Fitting an antibody Fv to an acidic patch on NIF3 1

This site on the bacterial protein NIF3 1 poses a problem of mixed chemistry. A helix rich in carboxylates lies beside loops bearing tyrosine and proline, so an antibody has to accommodate both charged groups and greasy rings. All structures and outcomes here are model predictions, and none has been measured.

Target: MYKLNFFVPLEDKESVKEALFSIGVGRYEKYESCSFETLGAGQFKPIKDANPYIGKVNKLEKVQEYKVEMICSDELIKEAIKVLKESHPYEEVAYEVFKMEEF

Starting Fv: VH: EVQLVQSGAEVKKPGDSLKISCKGSGYTFTKSWIGWVRQKPGKGLEWMGIIYTGISSTRYSPSSLGQVSISVDKSISTAYLQWSSLKASDTAMYYCARKLFGPEVPPDEKNQWYWGQGTLVTVSS VL: QSVLTQPPSVSAAPGQKVTISCSGSNSNIGLARVSWYQQLPETAPKLLIYETNKRPSGIPDRFSGSKSGTSATLGITGLQTGDEADYYCGTFDVSSDTRVFGTGTKVTVL

This is the structural model for those sequences.
Amino acid sequence: MYKLNFFVPLEDKESVKEALFSIGVGRYEKYESCSFETLGAGQFKPIKDANPYIGKVNKLEKVQEYKVEMICSDELIKEAIKVLKESHPYEEVAYEVFKMEEF
Amino acid sequence: EVQLVQSGAEVKKPGDSLKISCKGSGYTFTKSWIGWVRQKPGKGLEWMGIIYTGISSTRYSPSSLGQVSISVDKSISTAYLQWSSLKASDTAMYYCARKLFGPEVPPDEKNQWYWGQGTLVTVSS
Amino acid sequence: QSVLTQPPSVSAAPGQKVTISCSGSNSNIGLARVSWYQQLPETAPKLLIYETNKRPSGIPDRFSGSKSGTSATLGITGLQTGDEADYYCGTFDVSSDTRVFGTGTKVTVL
């Protein structure tokens, strides 16, 4: 089982979540559409050859965004990453994937 | 060239059903949001709801929830706004708007709502 | 329903400057980027400002946008008779998870 984390603009959060839920991400036992989200401040500085969605090359940008966390099965994780990239407004999607250990 | 073309003006009576359309062209329809905006006579603009065309996911404003239905037909790149029973208070201009996203959107079109021409709906006895 | 508050009207002579305020809250203007729309008489709204302070192609630089705290401002310099219109601010409201418009401001050129 994997934990999928991604970062998304305020108004795009629900559409990306629904895209992932629609393929079965966020299902655990008798529950579906499971996620956790945190509103936060992200920052970045686009560098040479970037095509930023927000901001300008060589300028530090600070934005309000959500970090969204979901559980994802082993068989879905590759498709989940594909759906995430297709539903996300950014050219370069910030995401993380962690293998969950059981004890 | 990106275009949003809405269906023509409608004159209806209270209790009638109605489905108005918004056809997009010149872009990847499934990589967009379509929203509907109402403007009652002499009043301001009001978002009714939006739909993510990729999976037909809808979000309604509180005032529109349960009052109208927003849908898409991906095969003809068309969004719809539909009433099952019109009221005189539904008399308004209805605009569709779209916002593109994804890696193929030109930089000068990102994060921008583009508007259709409007559909005037008149509901009177 | 969440609404952004604008003055009902503003007026100035040709060549002058007007500013239009848009007052919101921490759940909308305080967090989200602001757009401005111009609606000429009997026409569809036109995007004037996006991402708080950016102009689409074809919008002259005499239109400017900014925000501070929970308030946004549209500035129009070099006022022309063709600028007579209704102006609306718009943004995303996090608490209701919806988009909202301002109440609208009629600009009159004297």

Numbering is sequential along each chain. Antibody residues are marked heavy or light, and the residues they contact belong to the target. Each mutant is made from, and compared with, the best design so far, which I call the template.

We begin with heavy Ser57 to Leu and heavy Asn111 to Thr. The serine hydrogen-bonds to Glu18, while the asparagine bonds to and rests against Tyr53. Binding probably deteriorates. The mutant cannot be placed reliably on the target, so lost hydrogen bonds are only a guess at the cause.

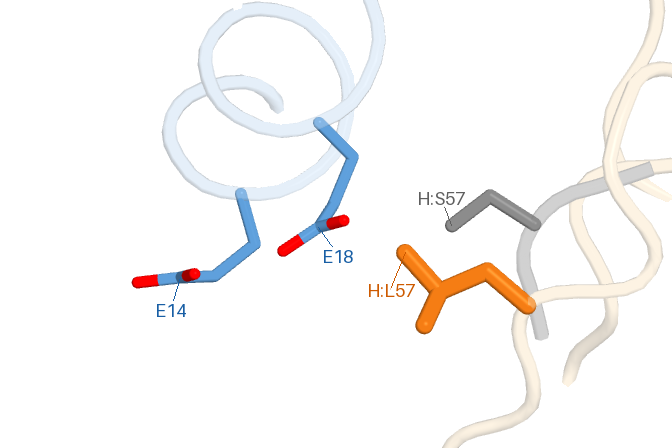
Heavy Ser57 to Leu near Glu14 and Glu18, with the old side chain gray, the new one orange and target residues blue. Dashes in these pictures mark polar contacts in a single prediction; the text counts only contacts that most of the models share.

Light Phe92 to Val comes with light Arg99 to Leu. In CDR-L3, the phenylalanine lies against Leu10 and Glu11, and the arginine forms a salt bridge with Glu11. On this prediction, the pair would weaken binding. No dependable pose emerges, but shrinking the ring and removing the charge plausibly loosens the hold on this end of the helix.

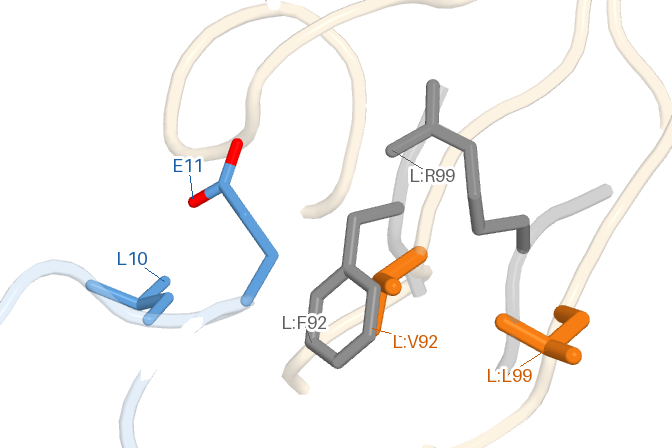
Light Phe92 to Val and light Arg99 to Leu, with target Leu10 and Glu11.

In CDR-H3, heavy Phe101 goes to Leu, heavy Lys110 to Arg and heavy Asn111 to Asp. Phe101 touches His88 and Pro89, and the other two meet Tyr53. The expected result is a looser binder. Its placement is uncertain and no substitution can be singled out, although a new carboxylate may suit this acidic surface poorly.

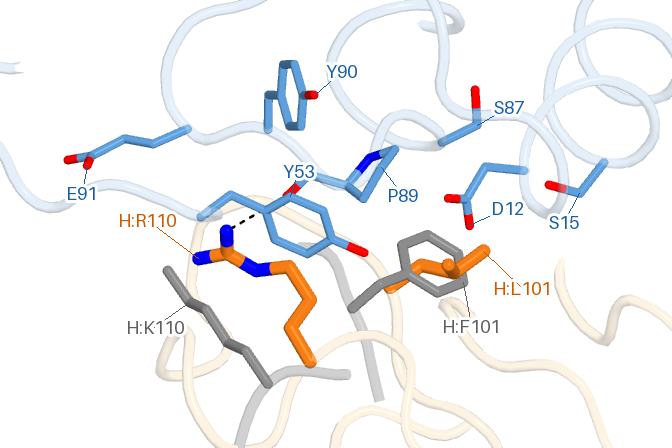
Heavy Lys110 to Arg and heavy Phe101 to Leu, with target residues including Tyr53, Pro89 and Tyr90.

Heavy Trp33 to Tyr changes a CDR-H1 ring that sits against Ser15. Predicted affinity is far higher, and this becomes the template. The tyrosine packs against Asp12 and hydrogen-bonds to it, while heavy Tyr52 gains contact with Ser87. The phenolic hydroxyl probably offers the carboxylate a donor where the indole could not.

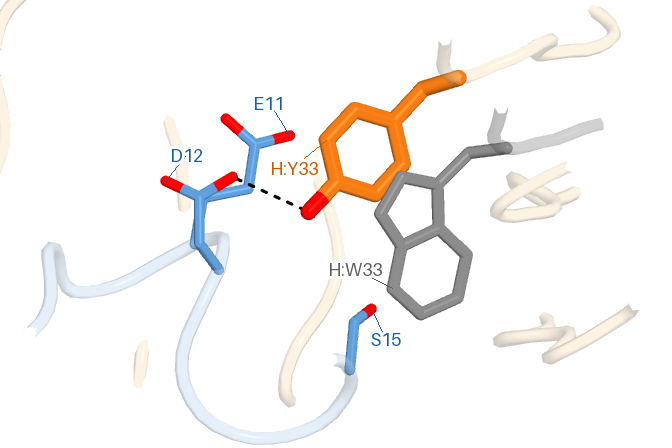
Heavy Trp33 to Tyr beside target Glu11, Asp12 and Ser15.

Light Val94 to Ile enlarges a CDR-L3 side chain touching Leu10. Binding probably persists unchanged, so valine stays. Isoleucine makes the same contact, and its extra carbon apparently finds nothing useful to cover.

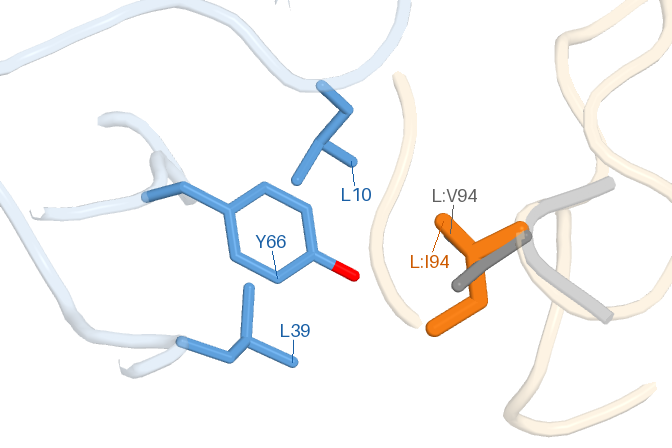
Light Val94 to Ile with target Leu10, Leu39 and Tyr66.

Heavy Tyr52 to Arg is paired with heavy Phe101 to Ile. In this template Tyr52 contacts Ser15 and Ser87, and Phe101 contacts Tyr53 and Pro89. The model has binding becoming weaker. Arginine hydrogen-bonds to Ser15 and the Ser87 backbone, but isoleucine makes no lasting contact. Heavy Lys31 also loses its bond to the Glu86 backbone, and heavy Ile55 leaves Glu18. The new bonds seem not to repay these losses.

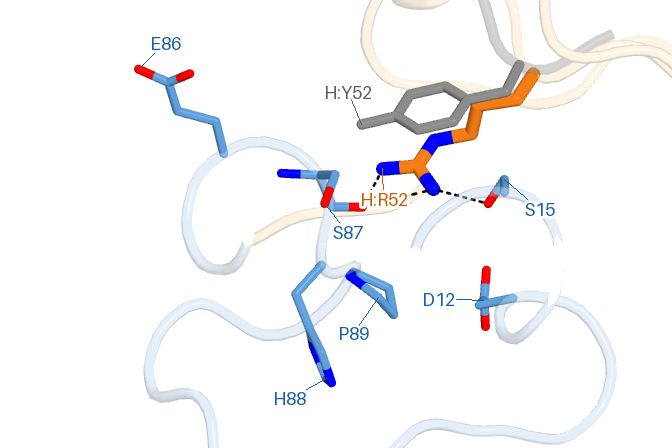
Heavy Tyr52 to Arg among target residues including Ser15, Glu86 and Ser87.

Light Leu31 to Asn accompanies light Val94 to Phe. The leucine, in CDR-L1, lies on the strand residues Leu39 and Gln64, and the valine on Leu10. Together they should yield a much looser binder. There is no trustworthy pose; an amide may be too polar for Leu39, or a ring too bulky beside Leu10.

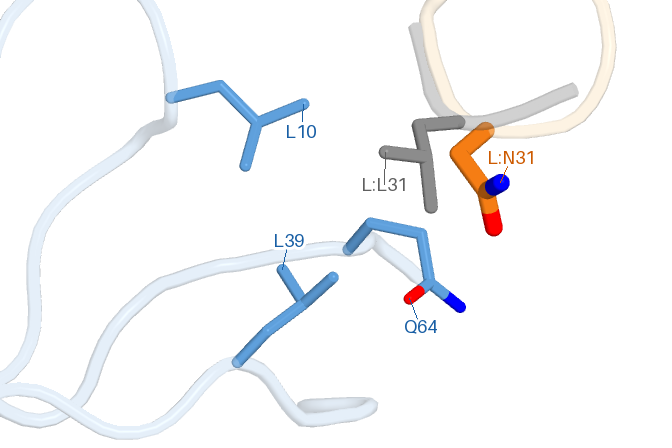
Light Leu31 to Asn, laid onto the earlier design's pose, with target Leu10, Leu39 and Gln64.

Light Leu31 to Val changes the same strand contact, alongside light Ala32 to Glu, where alanine just grazes Leu10. Computed affinity falls far below the template's. Again the complex is poorly defined. Valine may fall short of Leu39, and glutamate could bring unwelcome charge near Leu10 and Glu11.

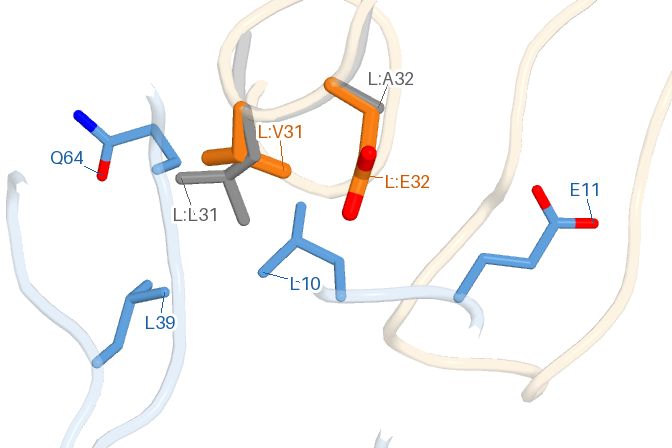
Light Leu31 to Val and light Ala32 to Glu, laid onto the earlier design's pose, with target Leu10, Glu11, Leu39 and Gln64.

The next mutant combines heavy Tyr52 to Asn, heavy Ser57 to Phe and light Asp97 to Glu. Tyr52 meets Ser15 and Ser87, Ser57 bonds to Glu18, and Asp97 brushes Glu14. Binding probably improves, and all three enter the template. Asn52 hardly reaches Ser15, but Phe57 spreads across Glu14, Ser15 and Glu18. Glu97 forms a salt bridge with Lys13, despite lying near the like charge of Glu14. Either broader packing or the new ion pair could explain the gain.

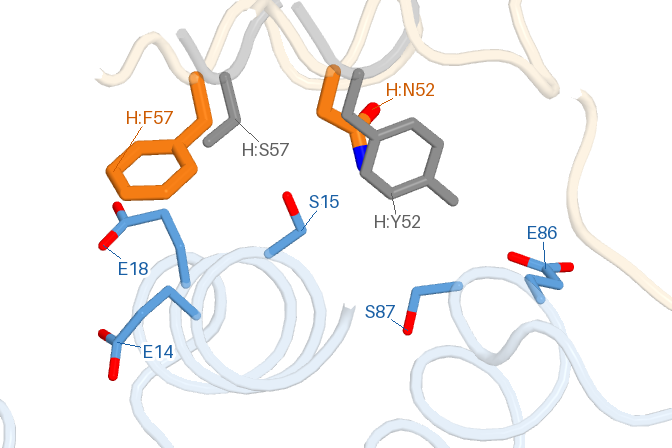
Heavy Ser57 to Phe and heavy Tyr52 to Asn, with target residues including Glu14, Ser15 and Glu18.

Heavy Ile55 to Val trims a CDR-H2 contact with Glu18 and Ala19, while light Leu31 to Phe enlarges the one with Leu39 and Gln64. On this prediction, binding would be weaker. Phenylalanine keeps leucine's partners, whereas valine only skims Ser15 and Ala19. Heavy Tyr33 gains packing on Asp12, but heavy Arg59 leaves Glu14 and heavy Asn111 loses its bond to Tyr53. Valine's shorter reach is a plausible cause, though untested alone.

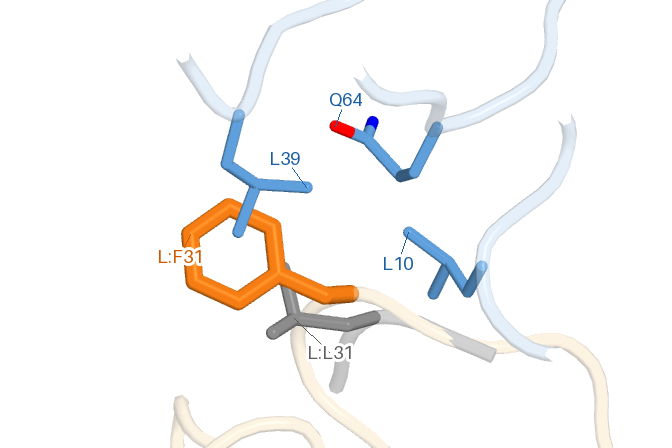
Light Leu31 to Phe with target Leu10, Leu39 and Gln64.

Heavy Gly102 to Ser is joined by light Ala32 to Val. The glycine makes a backbone-to-backbone hydrogen bond with His88, and the alanine grazes Leu10. The modelled outcome is looser binding. Val32 still only grazes Leu10, although light Val94 gains packing there. Ser102 holds no steady contact, heavy Phe101 leaves Ser87 and heavy Asn111 leaves Tyr53. CDR-H3 may need a conformation that glycine adopts more easily.

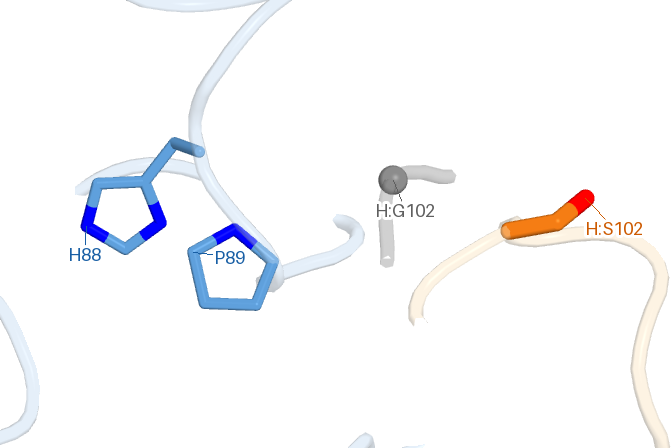
Heavy Gly102 to Ser beside target His88 and Pro89.

Heavy Lys99 to Arg and heavy Lys110 to Phe replace two CDR-H3 lysines. Lys99 pairs with Glu11 and bonds to Tyr53; Lys110 lies along Asn51, Pro52 and Tyr53, bonding to the Asn51 backbone. Predicted affinity is higher, and both are carried forward. Arg99 pairs with Asp12, and Phe110 settles against Tyr53, Ile54, Pro89 and Tyr90. Heavy Val105, heavy Pro107 and light Lys54 pick up Tyr53, while heavy Phe101 leaves Pro89, Val105 leaves Asn51 and heavy Asn111 loses its Tyr53 bond. A ring probably suits this hydrophobic cluster better than lysine, though the arginine may contribute too.

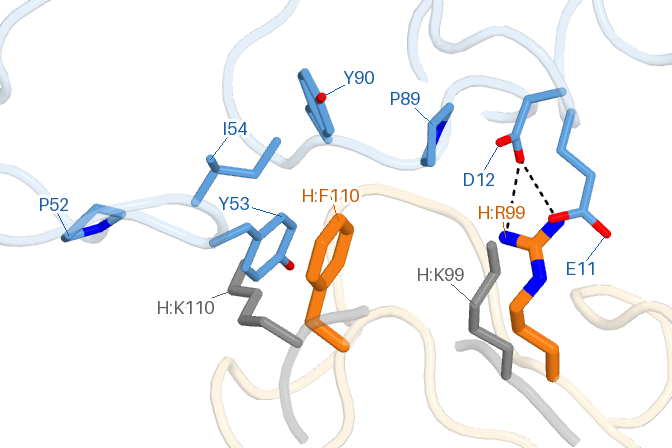
Heavy Lys110 to Phe and heavy Lys99 to Arg, with target residues including Asp12, Tyr53, Ile54, Pro89 and Tyr90.

Heavy Phe57 to Tyr alters the ring covering Glu14, Ser15 and Glu18, and light Lys54 to Met alters a CDR-L2 residue bonded to the Tyr53 backbone. Binding is likely to stay much the same, so neither is kept. Tyrosine covers the same residues, methionine only brushes Tyr53, and heavy Phe101 gains Glu86. Unless the effects cancel, neither the added hydroxyl nor the lysine's bond matters much.

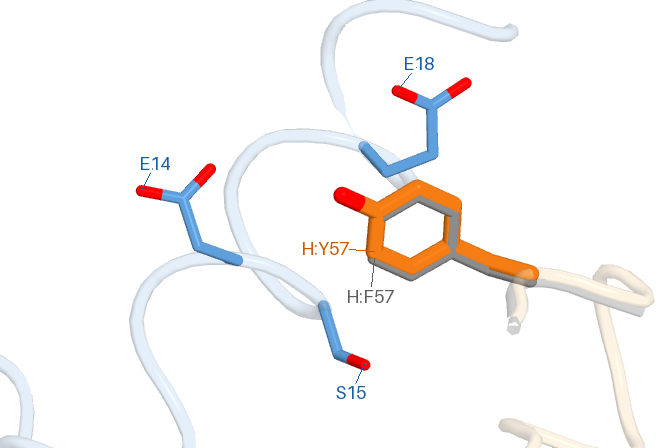
Heavy Phe57 to Tyr over target Glu14, Ser15 and Glu18.

Heavy Asn52 to Thr and heavy Asn111 to Met replace one residue that scarcely touches Ser15 and another now without a stable partner. The model expects stronger binding, and this becomes the template. Thr52 hydrogen-bonds to Ser15 and Met111 packs on Pro89, although heavy Phe110 gives up Pro89 and heavy Arg59 loses a bond to the Glu11 backbone. The gain probably comes from engaging two nearly idle positions.

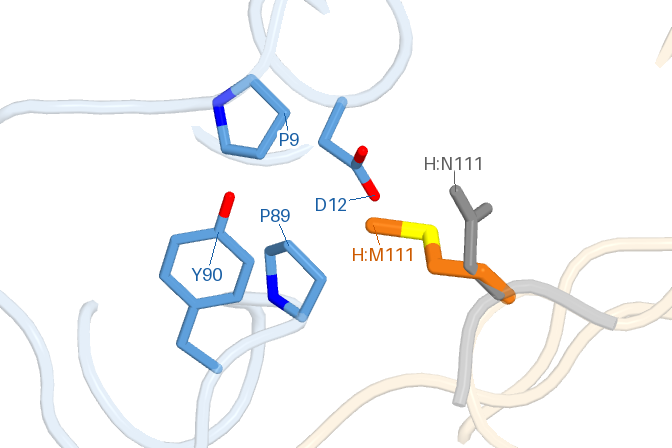
Heavy Asn111 to Met with target Pro9, Asp12, Pro89 and Tyr90.

Heavy Gly102 to Ser is now combined with heavy Phe110 to Met. The glycine bonds to the His88 backbone, and the ring touches Tyr53 and Tyr90. This should yield a looser binder. Serine again loses the bond, Met110 merely grazes Pro89, and heavy Met111 comes off that proline. New contacts from heavy Lys31, Thr52 and Phe101 apparently cannot make up for the lost backbone bond and aromatic packing.

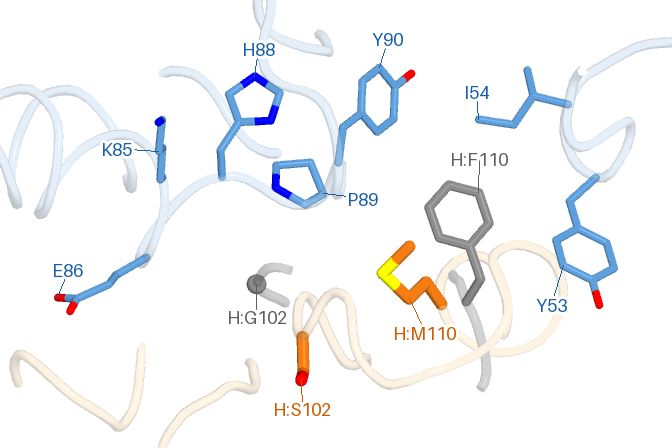
Heavy Phe110 to Met and heavy Gly102 to Ser, with target residues including Tyr53, His88, Pro89 and Tyr90.

Heavy Arg99 to Asp, heavy Phe110 to Ile and light Arg99 to His come together. The heavy arginine pairs with Asp12, the light one with Glu11, and the ring meets Tyr53 and Tyr90. Computed affinity is far lower. No reliable pose remains, but reversing one positive charge and largely removing the other should sit badly with these carboxylates, and losing the ring may add to the cost.

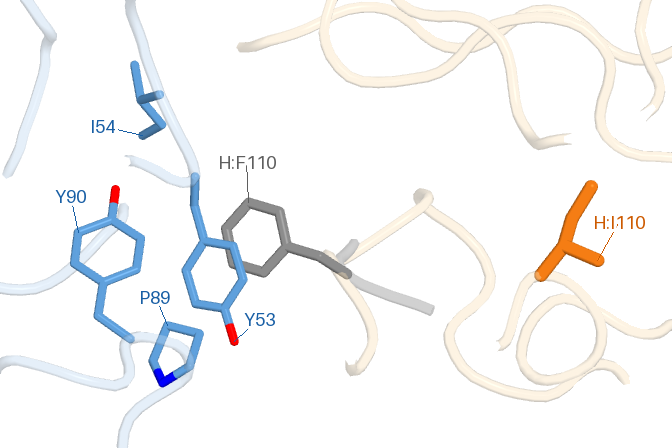
Heavy Phe110 to Ile, laid onto the earlier design's pose, with target Tyr53, Ile54, Pro89 and Tyr90.

Heavy Phe57 to Asp replaces the ring lying across Glu14, Ser15 and Glu18. Binding probably deteriorates. Aspartate touches only Glu18 and brings its own negative charge close to it, so repulsion and lost packing are both likely causes.

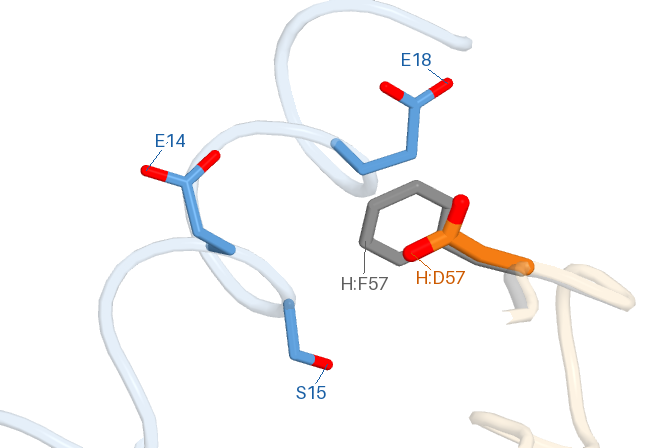
Heavy Phe57 to Asp beside target Glu14, Ser15 and Glu18.

The best design therefore carries heavy Tyr33, Thr52, Phe57, Arg99, Phe110 and Met111, with light Glu97. It is predicted to bind far better than the starting Fv, and its interface is modelled with confidence.

Final Fv: VH: EVQLVQSGAEVKKPGDSLKISCKGSGYTFTKSYIGWVRQKPGKGLEWMGIITTGISFTRYSPSSLGQVSISVDKSISTAYLQWSSLKASDTAMYYCARRLFGPEVPPDEFMQWYWGQGTLVTVSS VL: QSVLTQPPSVSAAPGQKVTISCSGSNSNIGLARVSWYQQLPETAPKLLIYETNKRPSGIPDRFSGSKSGTSATLGITGLQTGDEADYYCGTFDVSSETRVFGTGTKVTVL

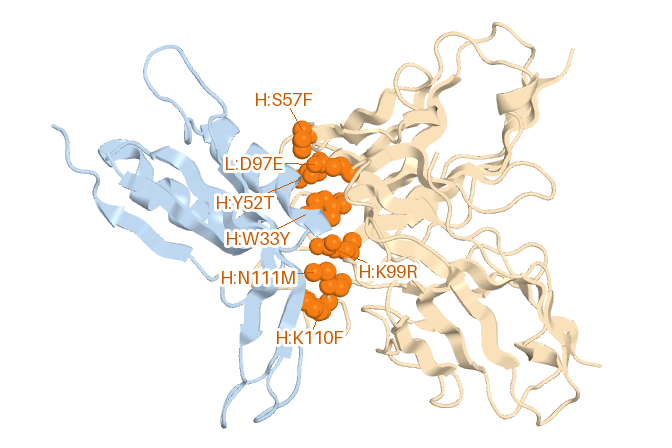
The whole final complex, with the target pale blue, the Fv pale orange and side chains that differ from the start as orange spheres.

Along the target's acidic helix, the predictions favor tyrosine at heavy 33 to bond with Asp12, the clearest single gain, and arginines at heavy 99 and light 99 for Asp12 and Glu11. They also favor a small hydrogen-bonding residue at heavy 52 for Ser15, isoleucine at heavy 55, an aromatic ring at heavy 57 and glutamate at light 97 for Lys13.

Against the target's loops, they favor phenylalanine at heavy 101 and 110, methionine at heavy 111 for Pro89, and glycine at heavy 102 for the His88 backbone. The Leu10 and Leu39 patch suits light Leu31, Phe92 and valine or isoleucine at 94. Most of these preferences come from combined substitutions and remain tentative. The predictions argue against placing acids opposite Asp12 or Glu18, removing the arginines, shrinking the hydrophobic contacts or giving heavy 102 a side chain.